# Reading a minibinder's interface with IstB

The surface that this binder covered on its target, the bacterial IS21-like element helper ATPase IstB, was mostly helical and rich in arginine, with glutamates, a tyrosine and a tryptophan among the positive charges. The binder was a 65-residue helical miniprotein. Nothing was tested at the bench: all structures and effects on binding were computed.

Target sequence: MLNQQTTEKLYAMRLRGMAEAFTQQQEEPQSTQLSFEERFALLVDRQWNWRQNRALERRLREGRLQGPACVEDIDFRAARGLDKQVIRPLLQDSDWVRRHQHIFLIGPTGIGKTFLARAFGQKACRDGFTAYFATAAQLFRELELGRADGSYAKKLRALGQVDVLIVDDWAMAPMAEAERRAFLEICDERYLTRSTLLTSQLPVAKWHAQIGDPTVADSILDRLVHCAHRIELQGDSIRKLKGGRGGKKVE

Starting binder: MTAKERSNLIEAIVKLMRNPRKVAIAFRYFRANGVDPEDYGGDDDTMFDLLTDDQLIELHAILTR

Modelled complex:
């Protein structure tokens, strides 16, 4: 009777985690071996964890990171060219995000750059940061739609304010003038205050040509390269590793 | 419905919304009922508080089809 009234009040106060924990303590005989302070701390911990999990789900949803990619599923086998000594410390906590550093994941198609980028984004969300994942093409398409419907400034500001902006397939196609101007605005907003993760098939030395307009390209790259961890993923694409490597690779 | 029952229903909806397709369906339902999810981007429970018990039941039914 009294326990049901307490539980109903906890649910009404939106303390679901605590309500479930309180019910569980009433069902477990060993709870009587704990002091009141210990039992209360466990209730508070369950509610705190419940609220943190709810916030995480929101950050993943808003960041378009509601996929299966996660840190625990990263395959560090040497055949994929992943350097555990570089990757593991960056994934340990999100210190690179707190320091407003960038990450560049560079390597050929099919070696898991996108999966790794999403895993970094998910980890950042787990650590309390906001994130947003898009391909470069999706990013620019969304901004172009924003010009048509009047939401451009709002979208641009949101991209400048998210803790971790993940741009997948960066520099895959040459940028149009409107795209390079928009990206410069994003990079300027984020400079020294936010973190950006880029995946690319092209080495950084090739990015200037893909951006175009030498003055704008210099400005963008100055804001990106300043505090970036460059991670080069080595190895051949699975699609390129066929038996009979008698022919030379053509670059 | 009781506070517990309402909380259980909201939790079930949140679990269904782990699927991005169902997020899109749910947000359409919120907008059709006068709640813009983008105005409540900090606390999902606040957004749900604006729906009636009957609206929550209807939303859950739509998401479980």
């Amino acid at each position: 009777m009294l326990n049901q009234q307490t539980t109903e009040k906890l649910y009404a106060m939106r303390l679901r985690g605590m309500a479930e924990a309180f019910t569980q303590q009433q069902e477990e005989p060993q709870s009587t071996q704990l002091s009141f302070e210990e039992r209360f701390a466990l209730l508070v911990d369950r509610q705190w964890n419940w609220r943190q999990n709810r916030a995480l789900e929101r950050r993943l949803r808003e960041g378009r990171l509601q996929g299966p990619a996660c840190v625990e599923d990263i395959d560090f086998r040497a055949a994929r060219g992943l350097d555990k000594q570089v990757i593991r410390p960056l994934l340990q906590d999100s210190d690179w995000v707190r320091r407003h550093q960038h990450i560049f994941l560079i390597g050929p198609t099919g070696i898991g750059k996108t999966f790794l980028a999403r895993a970094f984004g998910q980890k950042a969300c787990r650590d309390g940061f906001t994130a947003y994942f898009a391909t470069a093409a999706q990013l620019f398409r969304e901004l172009e739609l924003g010009r048509a419907d009047g939401s451009y400034a709002k979208k641009l500001r949101a991209l400048g304010q998210v803790d971790v902006l993940i741009v997948d397939d960066w520099a895959m196609a040459p940028m149009a003038e409107a795209e390079r101007r928009a990206f410069l605005e994003i990079c300027d907003e984020r400079y020294l205050t936010r973190s950006t993760l880029l995946t690319s098939q092209l080495p950084v030395a090739k990015w200037h040509a893909q951006i175009g307009d030498p003055t704008v390209a210099d400005s963008i790259l100055d804001r990106l390269v300043h505090c970036a961890h460059r991670i080069e993923l080595q190895g051949d694409s699975i699609r390129k590793l066929k038996g009979g490597r008698g022919g030379k690779k053509v670059e | 419905m009781t506070a517990k029952e309402r909380s259980n229903l909201i939790e079930a909806i949140v679990k269904l919304m782990r699927n991005p397709r169902k997020v899109a369906i749910a947000f359409r339902y919120f907008r059709a009922n006068g709640v813009d999810p983008e105005d409540y981007g900090g606390d999902d429970d606040t957004m749900f508080d604006l729906l009636t018990d009957d609206q929550l039941i209807e939303l859950h039914a739509i998401l479980t089809r």

Each design was made from the working design, the best one so far, and compared with it. All replacements were in the binder, and IstB residues are marked as the target's.

## p.Lys4Asp/p.Glu38Phe/p.Asp45Glu/p.Asp49Ser

Lys4, in helix 1, rested against target Tyr11. Loop residue Glu38 formed a salt bridge with target Lys154, while Asp45 and Asp49 in helix 3 paired with target Arg54 and Arg14, respectively. Asp45 also touched target Trp50.

The modelled interface deteriorated sharply, leaving no reliable placement for the binder. Removing two acids that faced positive partners may have contributed.

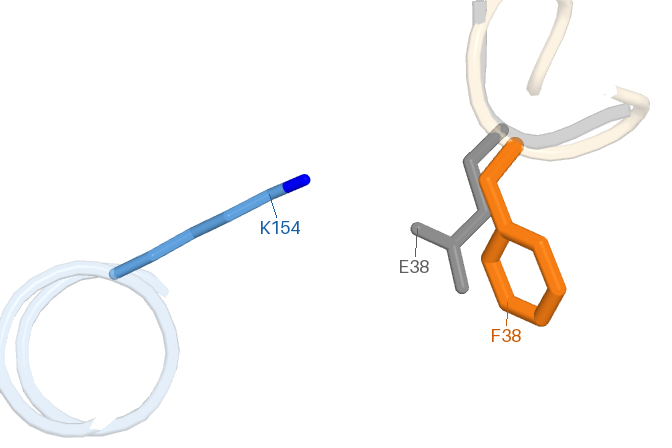
p.Glu38Phe near target Lys154, overlaid on the earlier pose, with the old side chain gray, the new one orange and target residues blue. The close-ups each come from a single predicted structure, whose polar contacts are dashed; the description keeps to bonds found in a majority of the models.

## p.Glu11Asp/p.Phe27His/p.Glu38Asp/p.Gly41Glu

Glu11, in helix 1, bridged target Arg16 and Arg54, and Phe27, in helix 2, lay against target Arg61. In the loop, Glu38 paired with target Lys154 and Gly41 grazed target Arg58.

This set was predicted to be advantageous and became the working design. Asp11 kept both salt bridges, His27 hydrogen-bonded to target Glu62, and Glu41 remained peripheral. Asp38 sat near the like charge of target Glu62, while binder Asp36 took over target Lys154. Binder Met17 and the Pro37 backbone gained contacts with target Arg61 and Arg58, respectively. The added polar pairing may have helped, but no single replacement could be credited.

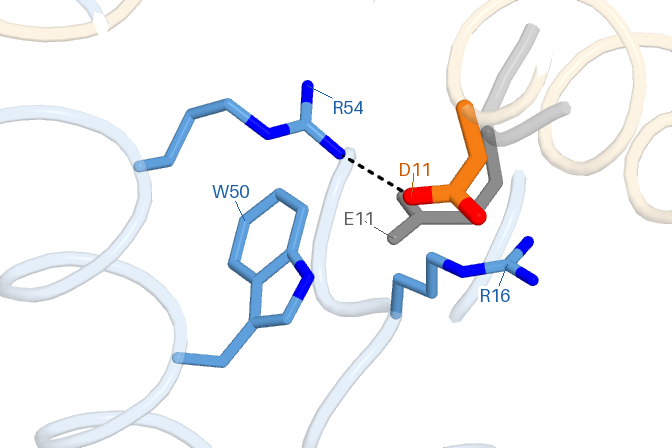
p.Glu11Asp with target Arg16, Trp50 and Arg54.

## p.Lys4Leu/p.Arg18Pro

Both positions lay in helix 1, Lys4 against target Tyr11 and Arg18 in a salt bridge with target Glu57.

The pair was predicted to destabilize the complex severely, and its arrangement became uncertain. Proline lacks both arginine's charge and a backbone NH, so it could have cost the bridge and disturbed the helix.

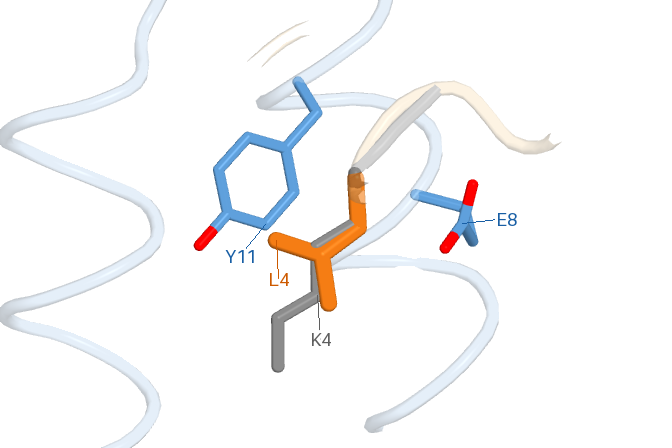
p.Lys4Leu overlaid on the earlier pose, beside target Glu8 and Tyr11.

## p.Arg6Trp/p.Asp49Glu

Both old residues faced target Arg14: Arg6 as a like charge from helix 1, Asp49 as a salt-bridge partner.

The change was predicted to be highly damaging, with no dependable binding geometry. Any relief from repulsion was perhaps outweighed by tryptophan's bulk or the longer acid.

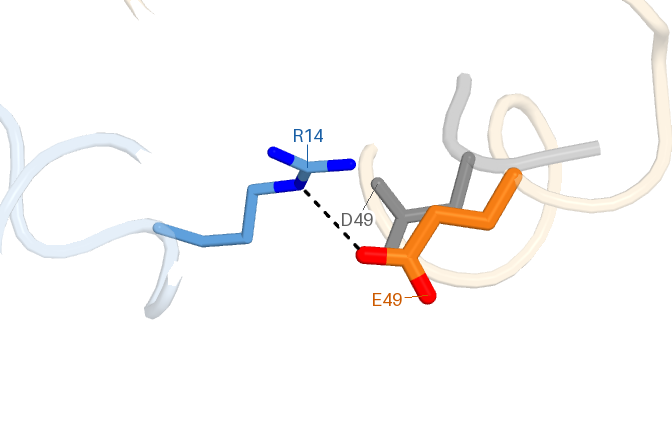
p.Asp49Glu with target Arg14.

## p.Arg6Gln/p.Ile10Leu/p.Asp11Gly/p.Asp38Glu

Arg6 sat near target Arg14, and its helix neighbour Ile10 brushed target Arg14 and Arg54. Asp11 bridged target Arg16 and Arg54, while Asp38 lay close to target Glu62.

The modelled interface deteriorated so far that the binder could not be placed with confidence. Glycine at 11 was a plausible cause, since it removes a doubly paired carboxylate and favors helices poorly.

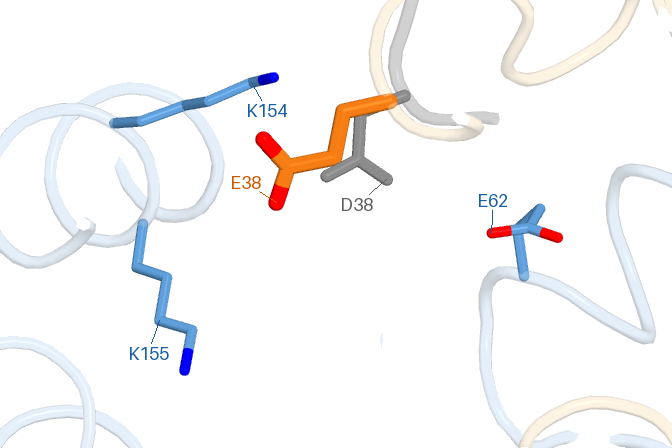
p.Asp38Glu overlaid on the earlier pose, near target Glu62, Lys154 and Lys155.

## p.Arg18Phe/p.Val23Thr

Arg18 paired with target Glu57, and Val23, in helix 2, leaned on target Arg61.

These replacements were predicted to destabilize the complex greatly. Phe18 contacted target Leu60 and Gln66, and Thr23 still met target Arg61. The binder's Gly42 gained backbone hydrogen bonds, but its Met17, His27 and Pro37 lost theirs, and its Asp44 approached target Glu62. The new aromatic contacts apparently could not offset the lost salt bridge and this rearrangement.

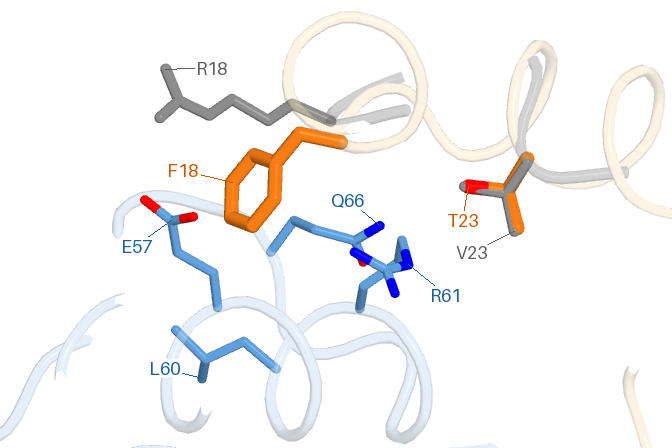
p.Arg18Phe/p.Val23Thr with target Glu57, Leu60, Arg61 and Gln66.

## p.Asp11Glu/p.Arg18Lys/p.Val23Arg/p.Glu41Asp

Asp11 held target Arg16 and Arg54, Arg18 held target Glu57, Val23 touched target Arg61, and Glu41 skimmed target Arg58.

Heavy damage was predicted, and no trustworthy complex emerged. Three replacements preserved charge, but Arg23 put a large cation where it would face a target arginine, a likely liability.

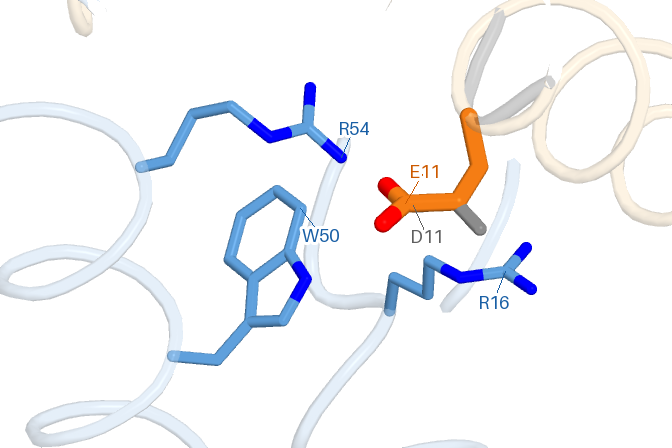
p.Asp11Glu overlaid on the earlier pose, with target Arg16, Trp50 and Arg54.

## p.Gly42Thr/p.Phe48Asn

Gly42, in the loop, only brushed target Ala55 and Arg58. Phe48, in helix 3, had no consistent partner on the target.

The modelled interface improved greatly, and this became the working design. Thr42 nestled against target Arg54 and Ala55, while Asn48 met target Arg14 and formed a hydrogen bond involving the backbone. Binder Glu41 gained a salt bridge to target Arg51, and binder Asp43 one to target Arg58, although Met17 and His27 lost their firmer contacts. Threonine may have filled a gap and settled the acidic loop, but its share could not be separated from asparagine's.

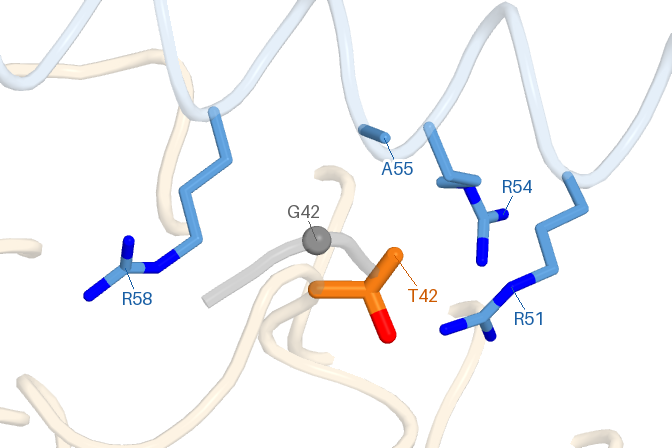
p.Gly42Thr with target Arg51, Arg54, Ala55 and Arg58, the old binder overlaid on the new pose.

## p.Ala3Lys/p.Asp11Trp/p.His27Lys/p.Asp43Glu

Ala3, early in helix 1, fitted against target Tyr11 and Ala12 and made a backbone hydrogen bond with target Glu8. Asp11 bridged target Arg16 and Arg54. His27 lightly touched target Arg61 and Glu62, and Asp43, in helix 3, bridged target Arg58 and Arg61.

The combination was predicted to be very damaging and left the binder's position unresolved. Losing an acid and adding two lysines probably suited this positive surface badly.

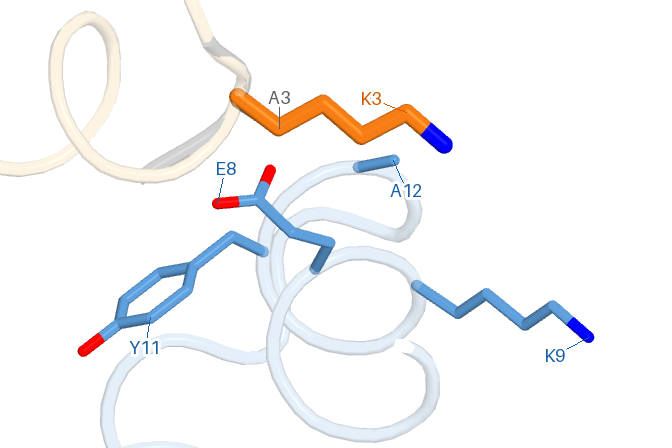
p.Ala3Lys overlaid on the earlier pose, among target Glu8, Lys9, Tyr11 and Ala12.

## p.Met17Gly/p.Glu41Asp

Met17, in helix 1, now made only glancing contact with target Arg61, while Glu41 paired with target Arg51.

Strong destabilization was predicted, without a credible docked arrangement. Glycine might have loosened the helix, or the shorter acid might have fallen short of its partner.

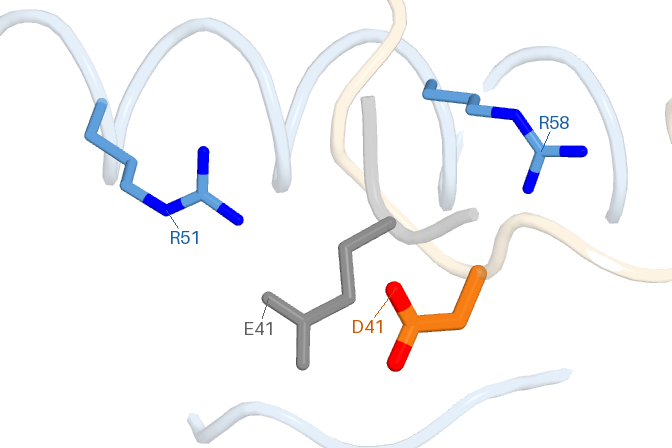
p.Glu41Asp overlaid on the earlier pose, with target Arg51 and Arg58.

## p.Ala3Val/p.Asp11Glu/p.Asp38Asn/p.Asp45Asn

Ala3 met target Glu8, Tyr11 and Ala12, and Asp11 bridged target Arg16 and Arg54. Asp38, though near target Glu62, now paired with target Lys154, and Asp45 with target Arg51.

The modelled interface deteriorated markedly. Glu11 kept both bridges, but Val3 lost the hydrogen bond and the contact with target Tyr11. Neither asparagine retained a firm partner, and binder Glu41 also let go of target Arg51. Neutralizing the two acids was a likelier cause than lengthening residue 11.

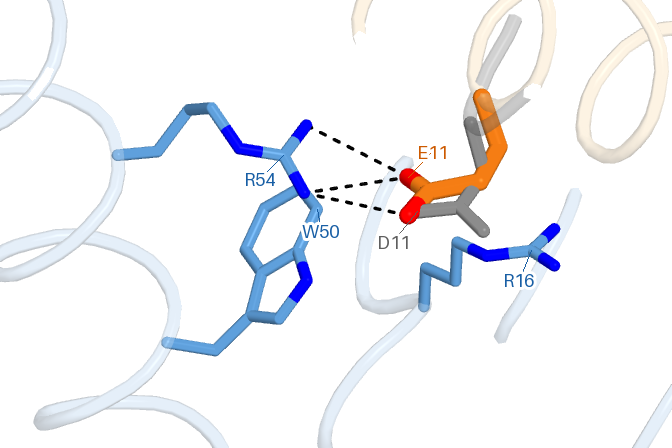
p.Asp11Glu with target Arg16, Trp50 and Arg54.

## p.Asp43Phe/p.Asn48Val

In helix 3, Asp43 bridged target Arg58 and Arg61, and Asn48 engaged target Arg14.

This pair was predicted to be severely damaging, with no well-defined complex. Hydrophobic side chains presumably served these arginines less well, and phenylalanine could not reproduce either salt bridge.

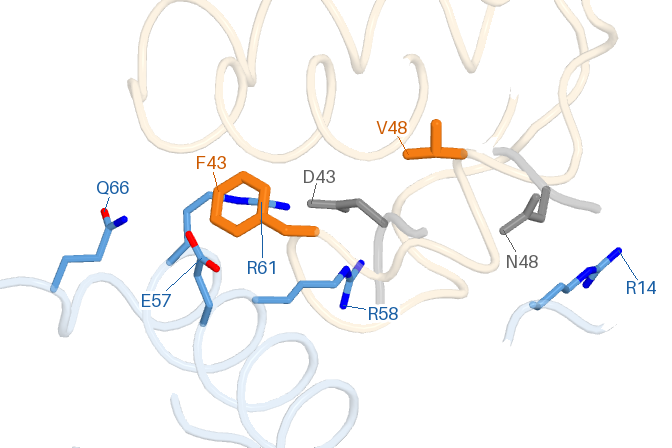
p.Asp43Phe/p.Asn48Val overlaid on the earlier pose, with target Arg14, Glu57, Arg58, Arg61 and Gln66.

## p.Asp11Glu/p.Arg18Asn/p.Val23Trp/p.Asp49Tyr

Asp11 paired with target Arg16 and Arg54, Arg18 with target Glu57, and Asp49 with target Arg14. Val23 rested on target Arg61.

The predicted complex was greatly destabilized and its geometry became unreliable. Two charged partners were gone, and tryptophan may have crowded position 23.

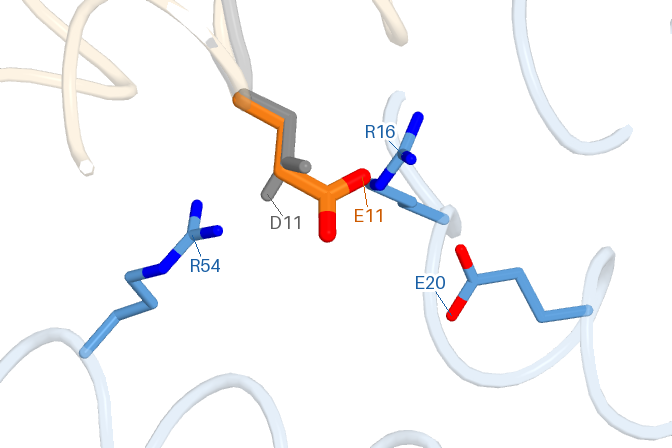
p.Asp11Glu overlaid on the earlier pose, near target Arg16, Glu20 and Arg54.

## p.Lys4Glu/p.Asp45Ser

Lys4 lay along target Tyr11, and Asp45 formed a salt bridge with target Arg51.

The modelled interface deteriorated badly, yielding no convincing placement. Serine could not supply the charge for that bridge, and Glu4 may have been repelled by nearby target Glu8.

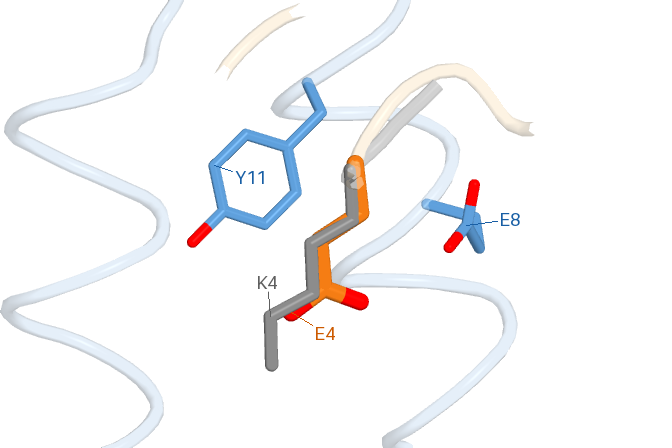
p.Lys4Glu overlaid on the earlier pose, beside target Glu8 and Tyr11.

## p.Ser7Arg/p.Asn48Leu

Ser7, in helix 1, touched target Tyr11 and hydrogen-bonded to target Arg16. Asn48 contacted target Arg14.

Substantial damage was predicted, and the docking became uncertain. Arginine probably brought too much bulk and the opposite of the charge this spot favored, while leucine removed a polar group.

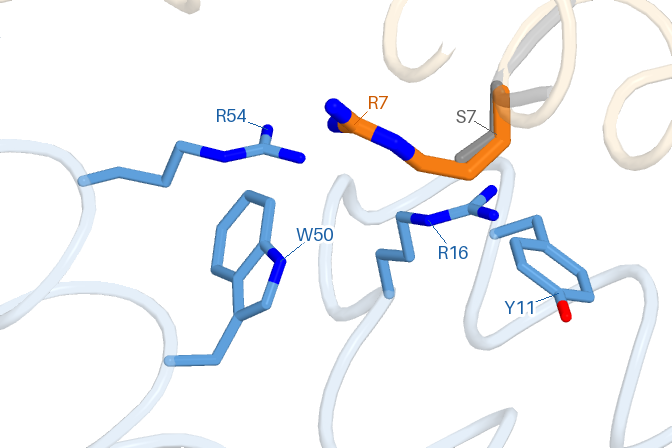
p.Ser7Arg overlaid on the earlier pose, with target Tyr11, Arg16, Trp50 and Arg54.

## p.Lys4Arg/p.Arg18Gln/p.Asp43Ser/p.Asn48Asp

Lys4 touched target Tyr11 and Asn48 touched target Arg14. Arg18 paired with target Glu57, and Asp43 with target Arg58 and Arg61.

Together these were predicted to destabilize the complex heavily, leaving no secure pose. An acid near target Arg14 apparently could not compensate for neutralizing positions 18 and 43.

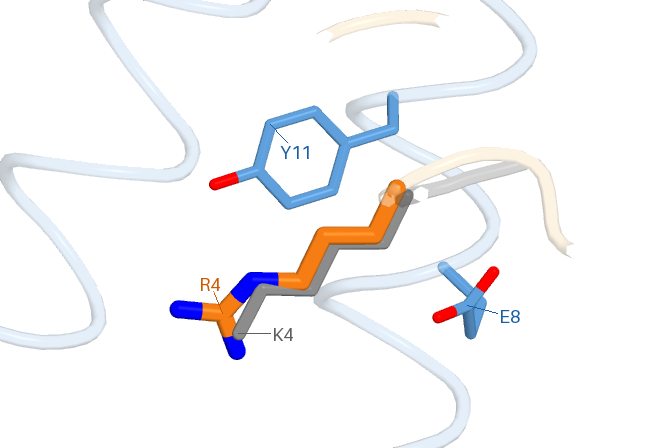
p.Lys4Arg with target Glu8 and Tyr11.

## p.Val23Ala/p.Asp36Asn

Val23 lay against target Arg61, and loop residue Asp36 by now only grazed target Lys154.

The pair was predicted to stabilize the complex and was carried forward. Ala23 still touched target Arg61, whereas Asn36 had no steady partner. Binder His27 gained a hydrogen bond to target Arg61. Binder Arg18 gained a backbone hydrogen bond with target Gln66 and kept its bridge to target Glu57, with less packing there, while binder Asp38 lost target Lys154. The smaller alanine may have let helix 2 settle closer, though neither replacement was tested alone.

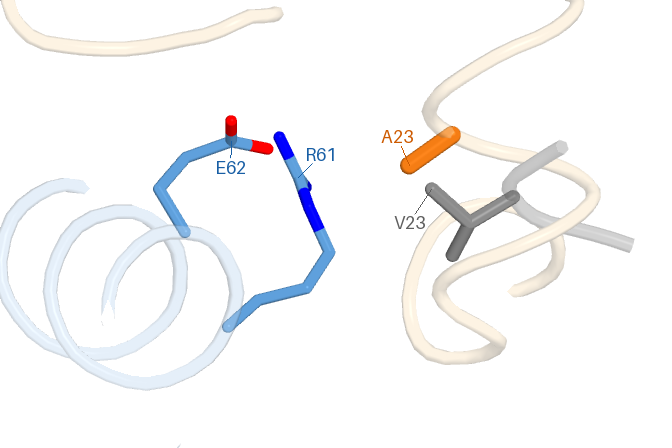
p.Val23Ala with target Arg61 and Glu62.

## The final design

That last design was the best overall. Its modelled interface was confidently defined and greatly improved over the start, and it carried p.Glu11Asp/p.Val23Ala/p.Phe27His/p.Asp36Asn/p.Glu38Asp/p.Gly41Glu/p.Gly42Thr/p.Phe48Asn.

Final binder: MTAKERSNLIDAIVKLMRNPRKAAIAHRYFRANGVNPDDYETDDDTMNDLLTDDQLIELHAILTR

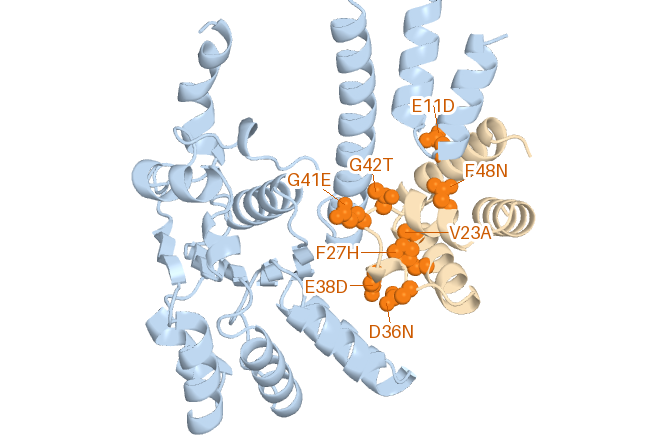
The whole final complex, with the target pale blue, the binder pale orange and side chains that differ from the start as orange spheres.

## What IstB wants from a binder

The predictions favored acids facing the target's arginines: binder Asp11 at target Arg16 and Arg54, Glu41 and Asp45 at target Arg51, Asp43 at target Arg58 and Arg61, and Asp44 at target Arg54. Binder Arg18 supplied the complementary positive charge for target Glu57.

Small side chains suited the close contacts, with binder Ala3 and Ser7 beside target Tyr11, Ala23 at target Arg61 and Thr42 against target Arg54 and Ala55. Binder Lys4 lay along target Tyr11, and polar His27 and Asn48 met target Arg61 and Arg14, respectively. A salt bridge to target Lys154 appeared dispensable.

The predictions disfavored designs that neutralized the central acids, replaced binder Arg18, put large or positive side chains at binder positions 3, 7 or 23, or introduced glycine or proline into helix 1. Because every design combined replacements, these preferences remained inferences about individual positions.